Antibody substitutions against Arabidopsis cyclin-dependent kinases regulatory subunit 2

The site on cyclin-dependent kinases regulatory subunit 2 from Arabidopsis thaliana is rich in glutamine, serine and charged residues. An antibody Fv that covers it must compensate for stripping water from these groups, with little hydrophobic surface to help. Nothing here is measured in a lab: structures and outcomes alike are computed.

Target: MGQIQYSDKYFDDTFEYRHVVLPPEVAKLLPKNRILSESEWRAIGVQQSRGWVHYAIHRPEPHIMLFRRPLNYQQEHQAQIAK

Starting Fv: VH: EVQLVQSGAEVKKPGASVKVSCKASGYTFTSLHYHWVRQAPGQGLEWIGGIDAEDSKRFYRRKFQGRVTMTADTSTSTVYMELSSLRSEDTAVYYCARESPYTPYAFGYWGQGTLVTVSS VL: DVQVTQSPSSLSASVGDRVTITCRSSQSLQIDGGRYGLSWYLHKPGKAPQLLIYEASNRASGVPDRFSGSGSGTDFTLTISSLQPEDFATYYCQQDVGYTATFGQGTKVEIK

Predicted complex (target, then binder):
């Protein structure tokens, strides 16, 4: 029985990143060649905190989901709420 | 199945410190944030703060800033809360909680609670 | 800080009654679109709190259909459509939209 695996974070000047490796039974639920919304990837069982965006498709291994969020996501979120 | 198991009850004198542990079981120790909430006798639930166990980023309620320290040990899947300079009003049941799998805006899993009694 | 206030503080009801608890926030709890960062919890003495409703209107897994949440903006409601004996508890609303979580003062529901 496979588990969803979460990588360590990695970074550039703007974003932090994480990839998530789906086991085969979960990977079957992925829509082909399509970015998932937050509600969609939470529905298939990916569990992570705020601000993560499924930003790209890893074509060599589509069962690996690529996520990023801004390094300042907490401040950006608070600014959105204030509006 | 995620379970949060907390350390046992503590009795402390005013001015002392207490450190409560919360061991998480299950897959996802570091991808969701952990929080601490307390309930004093006859009172409601009060949020203390939270921690991202992956990079130890902390966010405390201002009331507790300077008295609380939250830490995480990924090798044992355990988060800690230490509260210093204890007073009698710190007598409470202390809960650890983890973000819900459905939304990061809710606490989906809770520990059984740790009674901390501060008495002179 | 965002404050949330519950009403009533306590109530007594019979098995089978419809129970309504309200939660009012000092600021909008809108996250985006039609999502609101308000949750409802059940808390019994000697037990850990239990998440009932997240994002205003979604039931957590395993929560019976008799529990429902509604509301938007600053005004939210928890409804128990047909109160059962196991529903004796204190109920809390909670928000965490701004990374400083706050709970309502609680509503104690007593079964007659």
């Amino acid at each position: 029985m496979g588990q969803i695996q979460y990588s360590d974070k990695y970074f550039d000047d703007t974003f932090e990143y994480r990839h998530v490796v789906l086991p085969p039974e979960v990977a079957k639920l992925l829509p082909k060649n399509r970015i998932l919304s937050e509600s969609e990837w939470r529905a298939i069982g990916v569990q992570q905190s705020r601000g993560w965006v499924h930003y790209a498709i890893h074509r060599p291994e589509p069962h690996i989901m690529l996520f990023r969020r801004p390094l300042n996501y907490q401040q950006e979120h608070q600014a959105q709420i204030a509006k | 199945e995620v379970q949060l198991v907390q350390s046992g009850a503590e009795v402390k004198k005013p001015g002392a410190s207490v450190k409560v542990s919360c061991k998480a079981s299950g897959y996802t120790f570091t991808s969701l944030h952990y929080h601490w909430v307390r309930q004093a006798p006859g009172q409601g639930l009060e949020w203390i703060g939270g921690i991202d166990a992956e990079d130890s980023k902390r966010f405390y309620r201002r009331k507790f800033q300077g008295r609380v320290t939250m830490t995480a040990d990924t090798s044992t899947s355990t988060v800690y809360m230490e509260l210093s300079s204890l007073r009698s009003e710190d007598t409470a049941v202390y809960y650890c909680a983890r973000e819900s799998p459905y939304t990061p805006y809710a606490f989906g899993y809770w520990g059984q609670g740790t009674l901390v009694t501060v008495s002179s | 800080d965002v404050q949330v206030t519950q009403s009533p503080s306590s109530l007594s009801a019979s098995v089978g009654d419809r129970v309504t608890i309200t939660c009012r926030s000092s600021q909008s709890l809108q996250i985006d679109g039609g999502r609101y960062g308000l949750s409802w919890y059940l808390h019994k003495p000697g037990k850990a709190p239990q998440l009932l409703i997240y994002e205003a209107s979604n039931r957590a897994s395993g929560v019976p259909d008799r529990f429902s949440g509604s509301g938007s903006g600053t005004d939210f409601t928890l409804t128990i459509s047909s109160l059962q004996p196991e529903d004796f508890a204190t109920y809390y609303c909670q928000q965490d939209v701004g990374y400083t979580a706050t709970f309502g003062q609680g509503t104690k529901v007593e079964i007659k």

Numbering runs sequentially along each chain. Each trial alters the working design, meaning the best so far, and is compared with it.

1. Heavy-chain L32E, K57Y and E99N replace a leucine against target Q47 and Q48, a lysine grazing Q74, and a glutamate hydrogen-bonded to S49. Predicted binding is unchanged, and the starting Fv stays. In a shifted pose, the new glutamate pairs with target R42 and the tyrosine lies on Q74, Q75 and Q78. Lost bonds to target S49 and R69 may offset these gains.

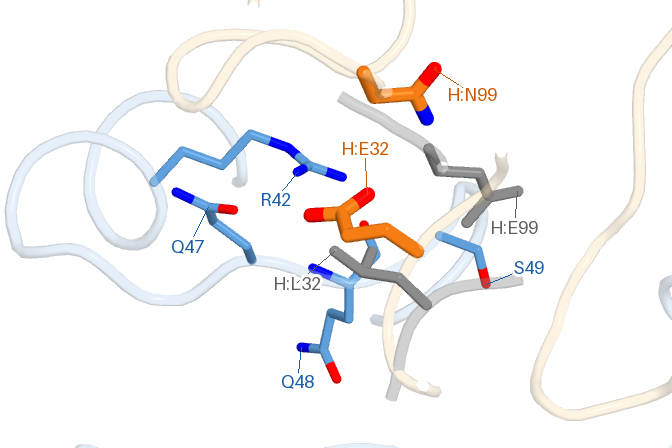
Heavy-chain L32E and E99N near target R42 and Q47 to S49, with old side chains gray, new ones orange and target residues blue. Throughout, dashed lines are the polar contacts of just the one model drawn; only those that persist from model to model count as bonds in the text.

2. Heavy-chain Y27Q and L32H change residues resting on target Q3 and on Q47 and Q48, while light-chain G98Y replaces a glycine whose backbone bonds to target Q78. Predicted affinity falls sharply, and the set is dropped. No reliable pose emerges, so crowding by a ring in place of glycine is only a guess.

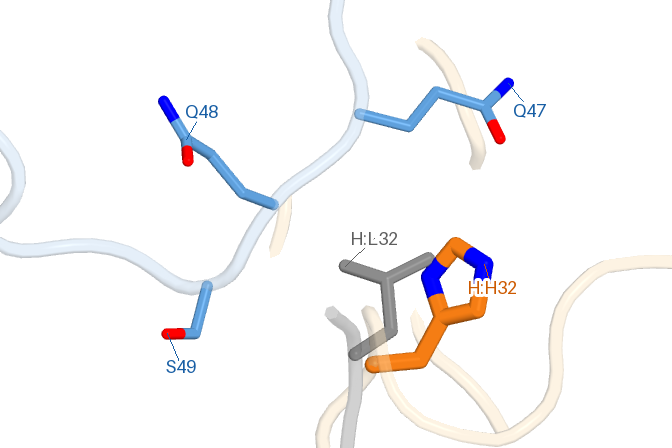
Heavy-chain L32H beside target Q47, Q48 and S49.

3. Heavy-chain S31L replaces a serine touching target Y6 and Q47 to S49, heavy-chain Y105D removes a ring from target R50, and light-chain G37A alters a noncontacting position. The set is predicted to be harmless but is not kept. Leucine retains the contact with target Y6 and the backbone bond to S49, which needs no serine hydroxyl. The aspartate hardly reaches R50.

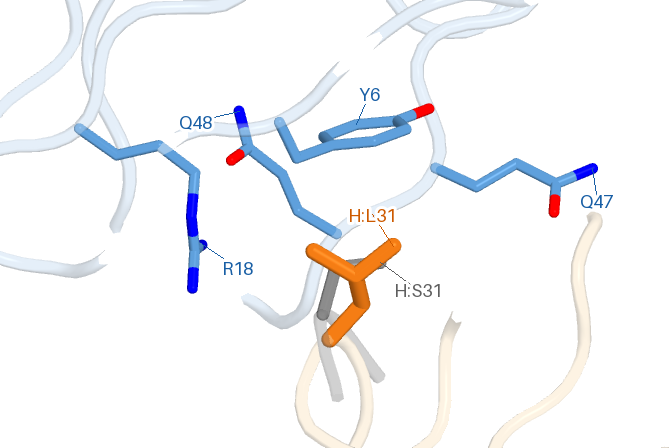
Heavy-chain S31L with target Y6, R18, Q47 and Q48.

4. Heavy-chain E54Y and E99L remove acids bonded to target K9 and R18 and to S49, respectively. Light-chain Y99T shrinks a residue lying against target R50, Y73, Q74 and H77. Predicted binding is much weaker, and all are discarded. The pose is uncertain, though losing polar bonds and aromatic packing together is a plausible cause.

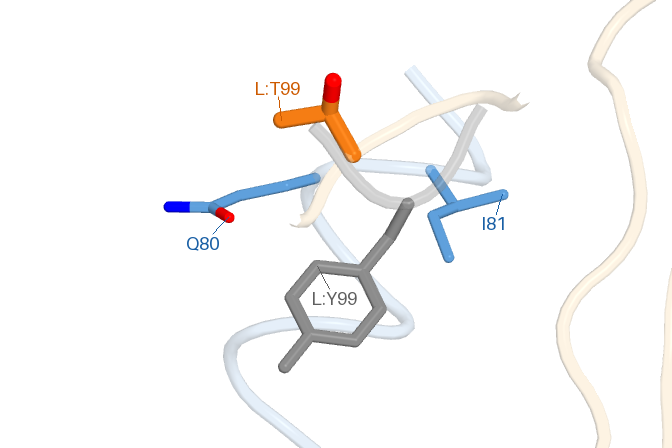
Light-chain Y99T near target Q80 and I81, with the old binder laid onto the new pose.

5. Heavy-chain T30Q, E54Y and P104D change a threonine grazing target R18, the acid paired with R18, and a proline against target R42, S49 and R50. They are predicted to diminish binding greatly and are dropped. No dependable pose results. Suspicion falls on E54Y, shared with trial 4, but neither trial isolates it.

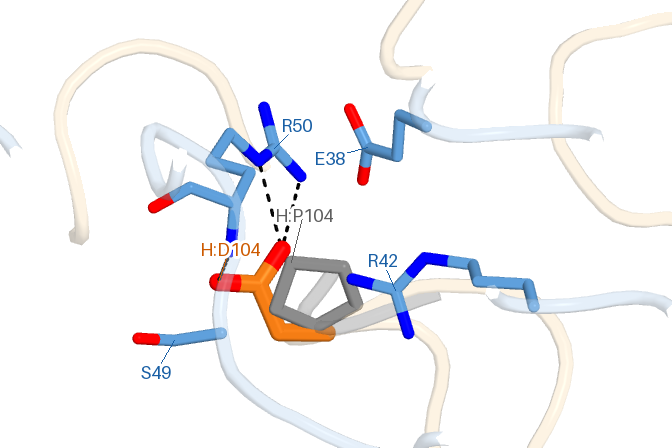
Heavy-chain P104D with target E38, R42, S49 and R50.

6. Heavy-chain D52E lengthens the acid bridging target K9 and R69, and heavy-chain R98L removes a hydrogen-bond partner of target Q47. Light-chain V97W enlarges a residue contacting target R50, H77 and I81. Predicted binding is greatly reduced, so the working design stands. The placement is unreliable; the salt bridges may depend on reach as well as charge.

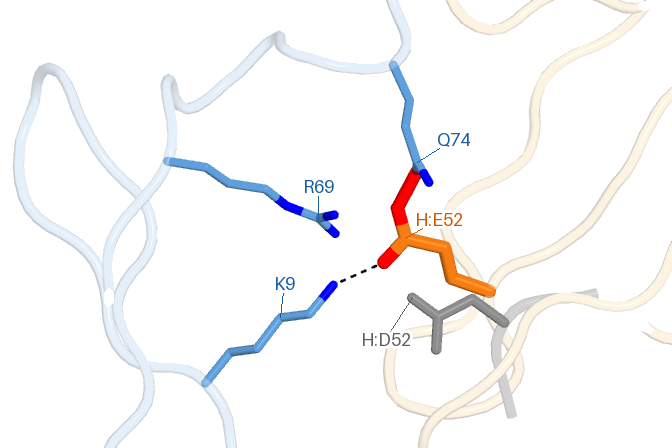
Heavy-chain D52E with target K9, R69 and Q74.

7. Heavy-chain S31L and Y105D return, beside target Y6 and R50, with light-chain Q30L at a noncontacting position and D96N at the acid paired with target R50. Predicted affinity holds level, and none is retained. The new aspartate takes over the salt bridge while the asparagine keeps the backbone bond, suggesting that either chain can supply the charge.

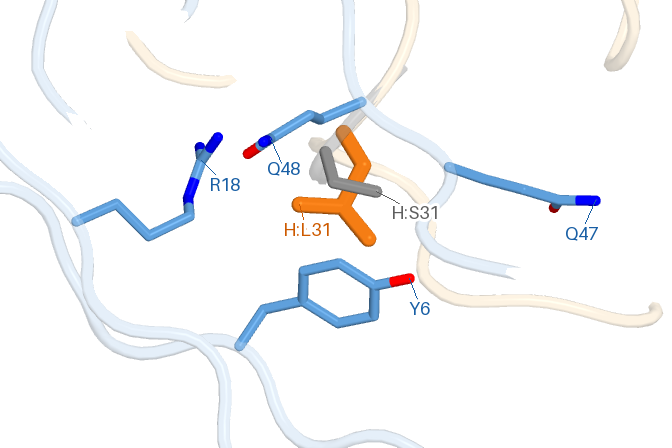
Heavy-chain S31L amid target Y6, R18, Q47 and Q48.

8. Heavy-chain Y102L changes a residue skimming target R42. Light-chain D32P and G98E replace a noncontacting acid and the glycine bonded to target Q78. Predicted binding is about the same, and the working design stays. The glutamate loses that bond but leans on target I81, possibly an even trade.

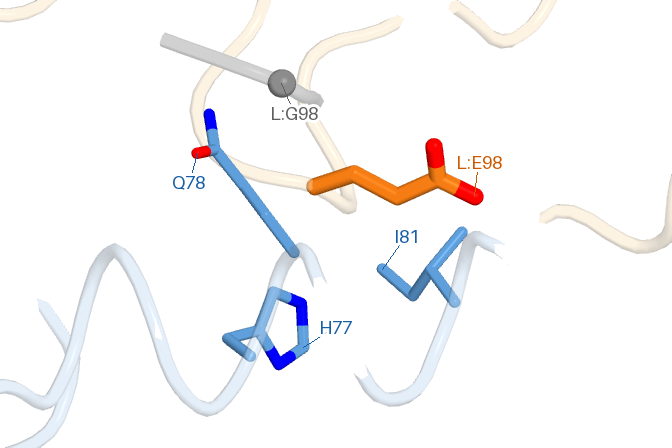
Light-chain G98E with target H77, Q78 and I81.

9. Heavy-chain D52Y and E54D alter the acids facing target K9, R18 and R69, while light-chain Y99D removes the ring against target R50, Y73, Q74 and H77. The combination is predicted to be very harmful and is discarded. Without a trustworthy pose, disruption of both patches remains an inference.

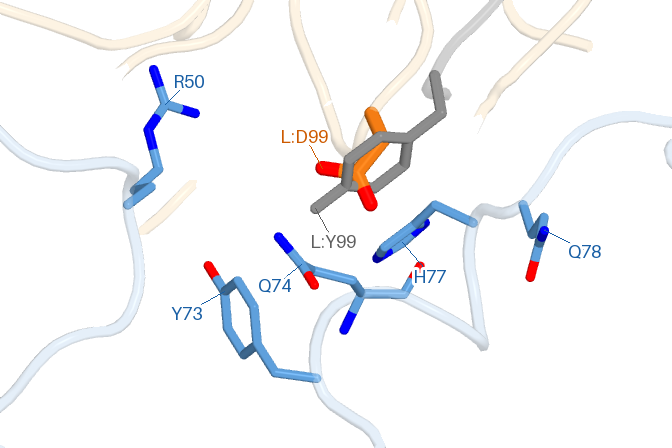
Light-chain Y99D with target R50, Y73, Q74, H77 and Q78.

10. Heavy-chain Y27L, E54H and K57Y change residues touching target Q3, K9 and R18, and, faintly, Q74. Light-chain D96Q neutralizes the partner of target R50. Predicted binding is unchanged, and nothing carries forward. Histidine hydrogen-bonds to target D8 and R18, and tyrosine to Q74 and Q78, perhaps compensating for lost salt bridges.

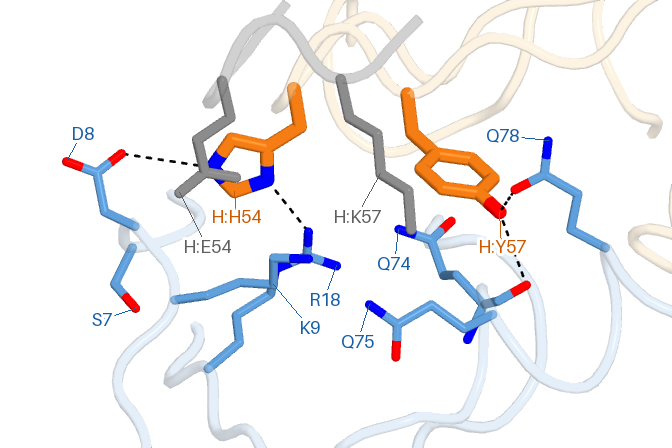
Heavy-chain E54H and K57Y with target D8, K9, R18, Q74 and Q78.

11. Heavy-chain P101Y replaces a proline on target Q47. Light-chain I31W and G98F put rings at a noncontacting position and at the glycine bonded to target Q78. Predicted affinity falls steeply, and the set is dropped. The pose is unresolved, but as in trial 2, light-chain position 98 may lack room for a ring.

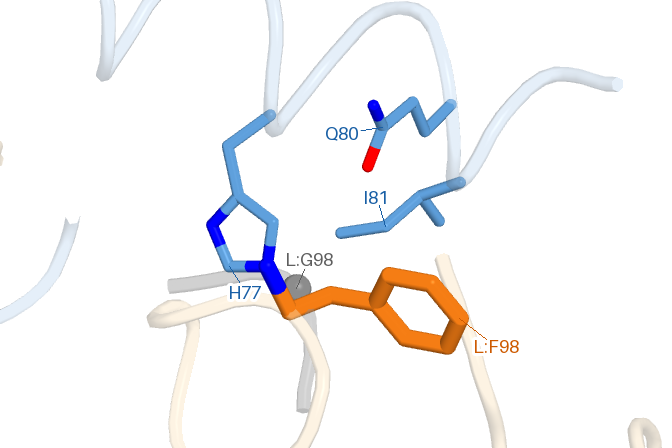
Light-chain G98F near target H77, Q80 and I81, with the old binder laid onto the new pose.

12. Heavy-chain S31L and H33D replace the serine by target Y6 and a histidine hydrogen-bonded to target S49, while light-chain G33E changes a noncontacting glycine. Predicted binding is much stronger, and this becomes the working design. Leucine keeps its hold on target Y6 and S49, the aspartate only grazes S49, and the glutamate finds no steady partner. Light-chain R35 gains a bond to target S39, but the contacts do not explain so large a gain.

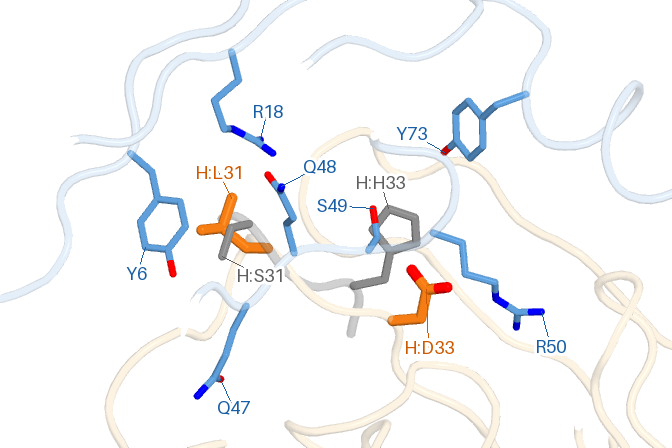
Heavy-chain S31L and H33D with target Y6, Q47 to R50, and Y73.

13. Heavy-chain T28L, F59Q and E99H alter residues lightly touching target Q47, Q74 and S49, respectively. Light-chain Y99T removes the ring spanning target R50, Y73, Q74, H77 and Q78. The substitutions are predicted to be harmless but are not adopted. Leucine packs against target Y6 and Q47, while threonine contacts Q74 and Q75 and bonds to E76, which may make up for the ring.

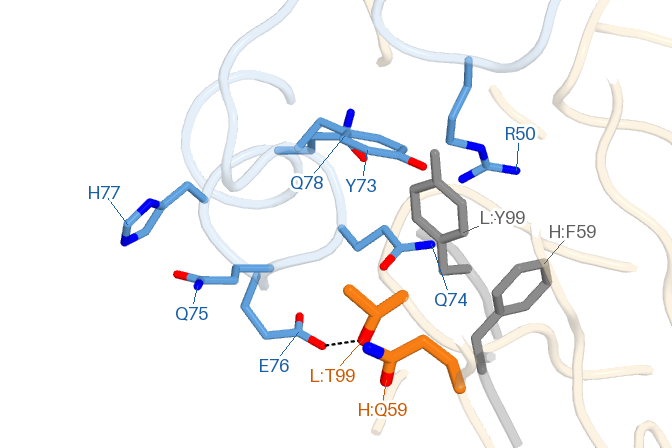
Light-chain Y99T and heavy-chain F59Q with target R50 and Y73 to Q78.

14. Heavy-chain D52H replaces the acid now bonded to target R69 and Y73. Light-chain G34N and V97Y change a noncontacting glycine and a valine touching target H77 and I81. Predicted binding is reduced, so the working design stays. Tyrosine adds packing against target H77, and histidine keeps the Y73 bond, leaving the lost R69 salt bridge as a likely cost.

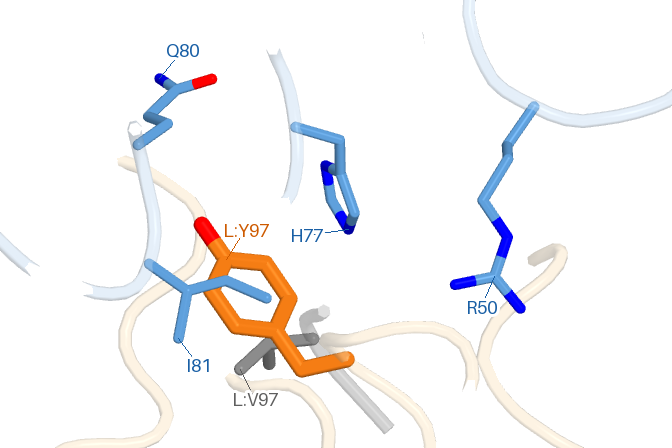
Light-chain V97Y with target R50, H77, Q80 and I81.

15. Heavy-chain D55V removes an acid paired with target R69 but close to E16, and heavy-chain E99Q changes one grazing target S49. Light-chain G98Q and Y99M alter a loose and a close neighbor of target R50, H77 and Q78. The set is predicted to diminish binding and is dropped. Both glutamines make hydrogen bonds, but valine has no steady contact and methionine covers less than the ring did, which may outweigh them.

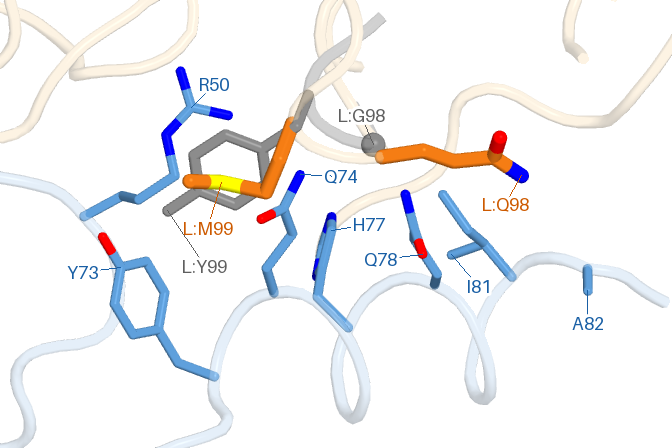
Light-chain Y99M and G98Q with target R50, Y73, Q74, H77, Q78 and I81.

16. Heavy-chain R58A trims an arginine skimming target Q74, while light-chain D32P and D96N replace a noncontacting acid and the acid paired with target R50. Predicted affinity rises, and all three join the working design. Asparagine hydrogen-bonds to R50, and light-chain E33 now bonds to target S37 and the E38 backbone. The neighboring proline may orient that glutamate, though its effect is not isolated.

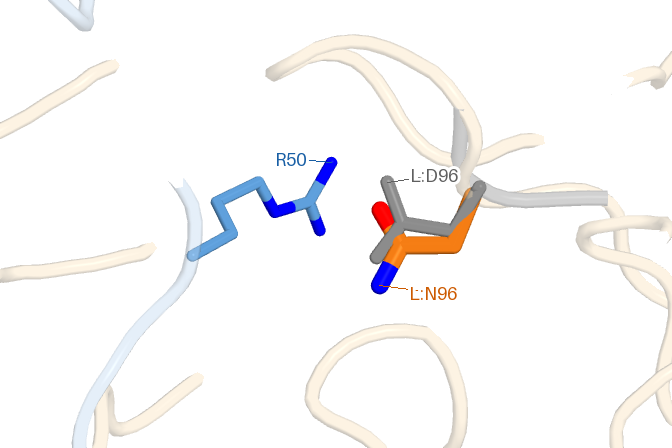
Light-chain D96N beside target R50.

17. Heavy-chain Y105D replaces the ring on target R50. Light-chain E33D shortens the acid bonded to target S37, E38 and S39, alongside light-chain V97L, at a residue grazing target R50 and I81, and T100P, at a noncontacting one. Predicted binding is far weaker, and none is kept. Heavy-chain D105 forms a salt bridge with target R50, but light-chain D33 scarcely reaches target S39. Lost reach is a likely cause, although target R50 also loses light-chain contacts.

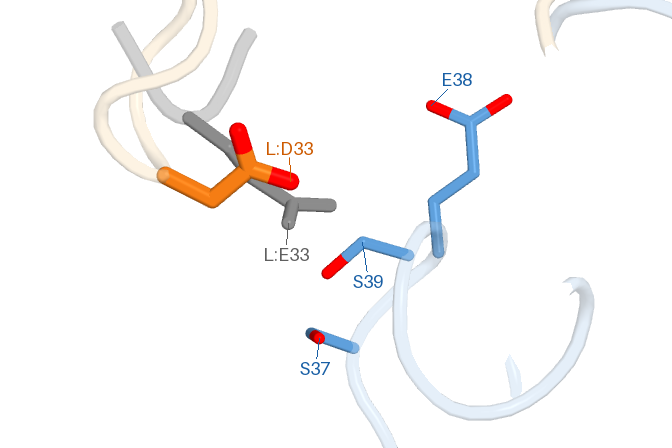
Light-chain E33D with target S37, E38 and S39.

18. Heavy-chain K57I and Y102L change residues brushing target Q74 and R42. Light-chain N96S shortens a hydrogen-bond partner of target R50, and light-chain T100P again replaces the noncontacting threonine. The set is predicted to boost binding and is kept. Isoleucine packs against target Q74 and Q75, serine preserves the R50 bonds, and heavy-chain D33 and D52 gain bonds to target Q74. A closer fit to this helix may explain the gain.

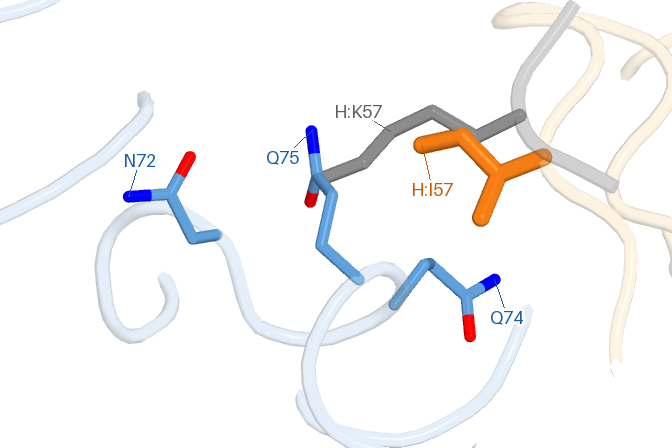
Heavy-chain K57I with target N72, Q74 and Q75.

The best design comes from trial 18, with predicted binding much stronger than at the start. It carries heavy-chain S31L, H33D, K57I, R58A and Y102L, and light-chain D32P, G33E, D96S and T100P.

Final Fv: VH: EVQLVQSGAEVKKPGASVKVSCKASGYTFTLLDYHWVRQAPGQGLEWIGGIDAEDSIAFYRRKFQGRVTMTADTSTSTVYMELSSLRSEDTAVYYCARESPLTPYAFGYWGQGTLVTVSS VL: DVQVTQSPSSLSASVGDRVTITCRSSQSLQIPEGRYGLSWYLHKPGKAPQLLIYEASNRASGVPDRFSGSGSGTDFTLTISSLQPEDFATYYCQQSVGYPATFGQGTKVEIK

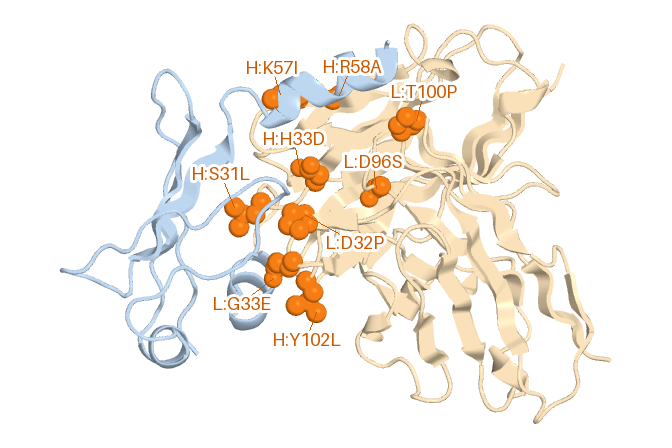
The final complex, with the target pale blue, the binder pale orange and side chains that differ from the start as orange spheres.

Because the substitutions come in groups, each positional preference is an inference. The predictions favor acids at heavy-chain 52, 54 and 55, facing target R69, R18 and K9, although histidine can be tolerated at 54. They also favor a glutamate at light-chain 33, long enough to hydrogen-bond to target S37 through S39, with light-chain R35 pairing with target E38.

Target R50 appears not to need a salt bridge: a small polar residue at light-chain 96 serves, with packing from heavy-chain P104 and Y105 and light-chain Y99. Aliphatic side chains suit heavy-chain 31, against target Y6, and heavy-chain 57, against target Q74 and Q75. The predictions disfavor sets that replace heavy-chain D52, put tyrosine at heavy-chain 54 or valine at 55, place an aromatic ring at light-chain 98, or shorten light-chain E33 to aspartate.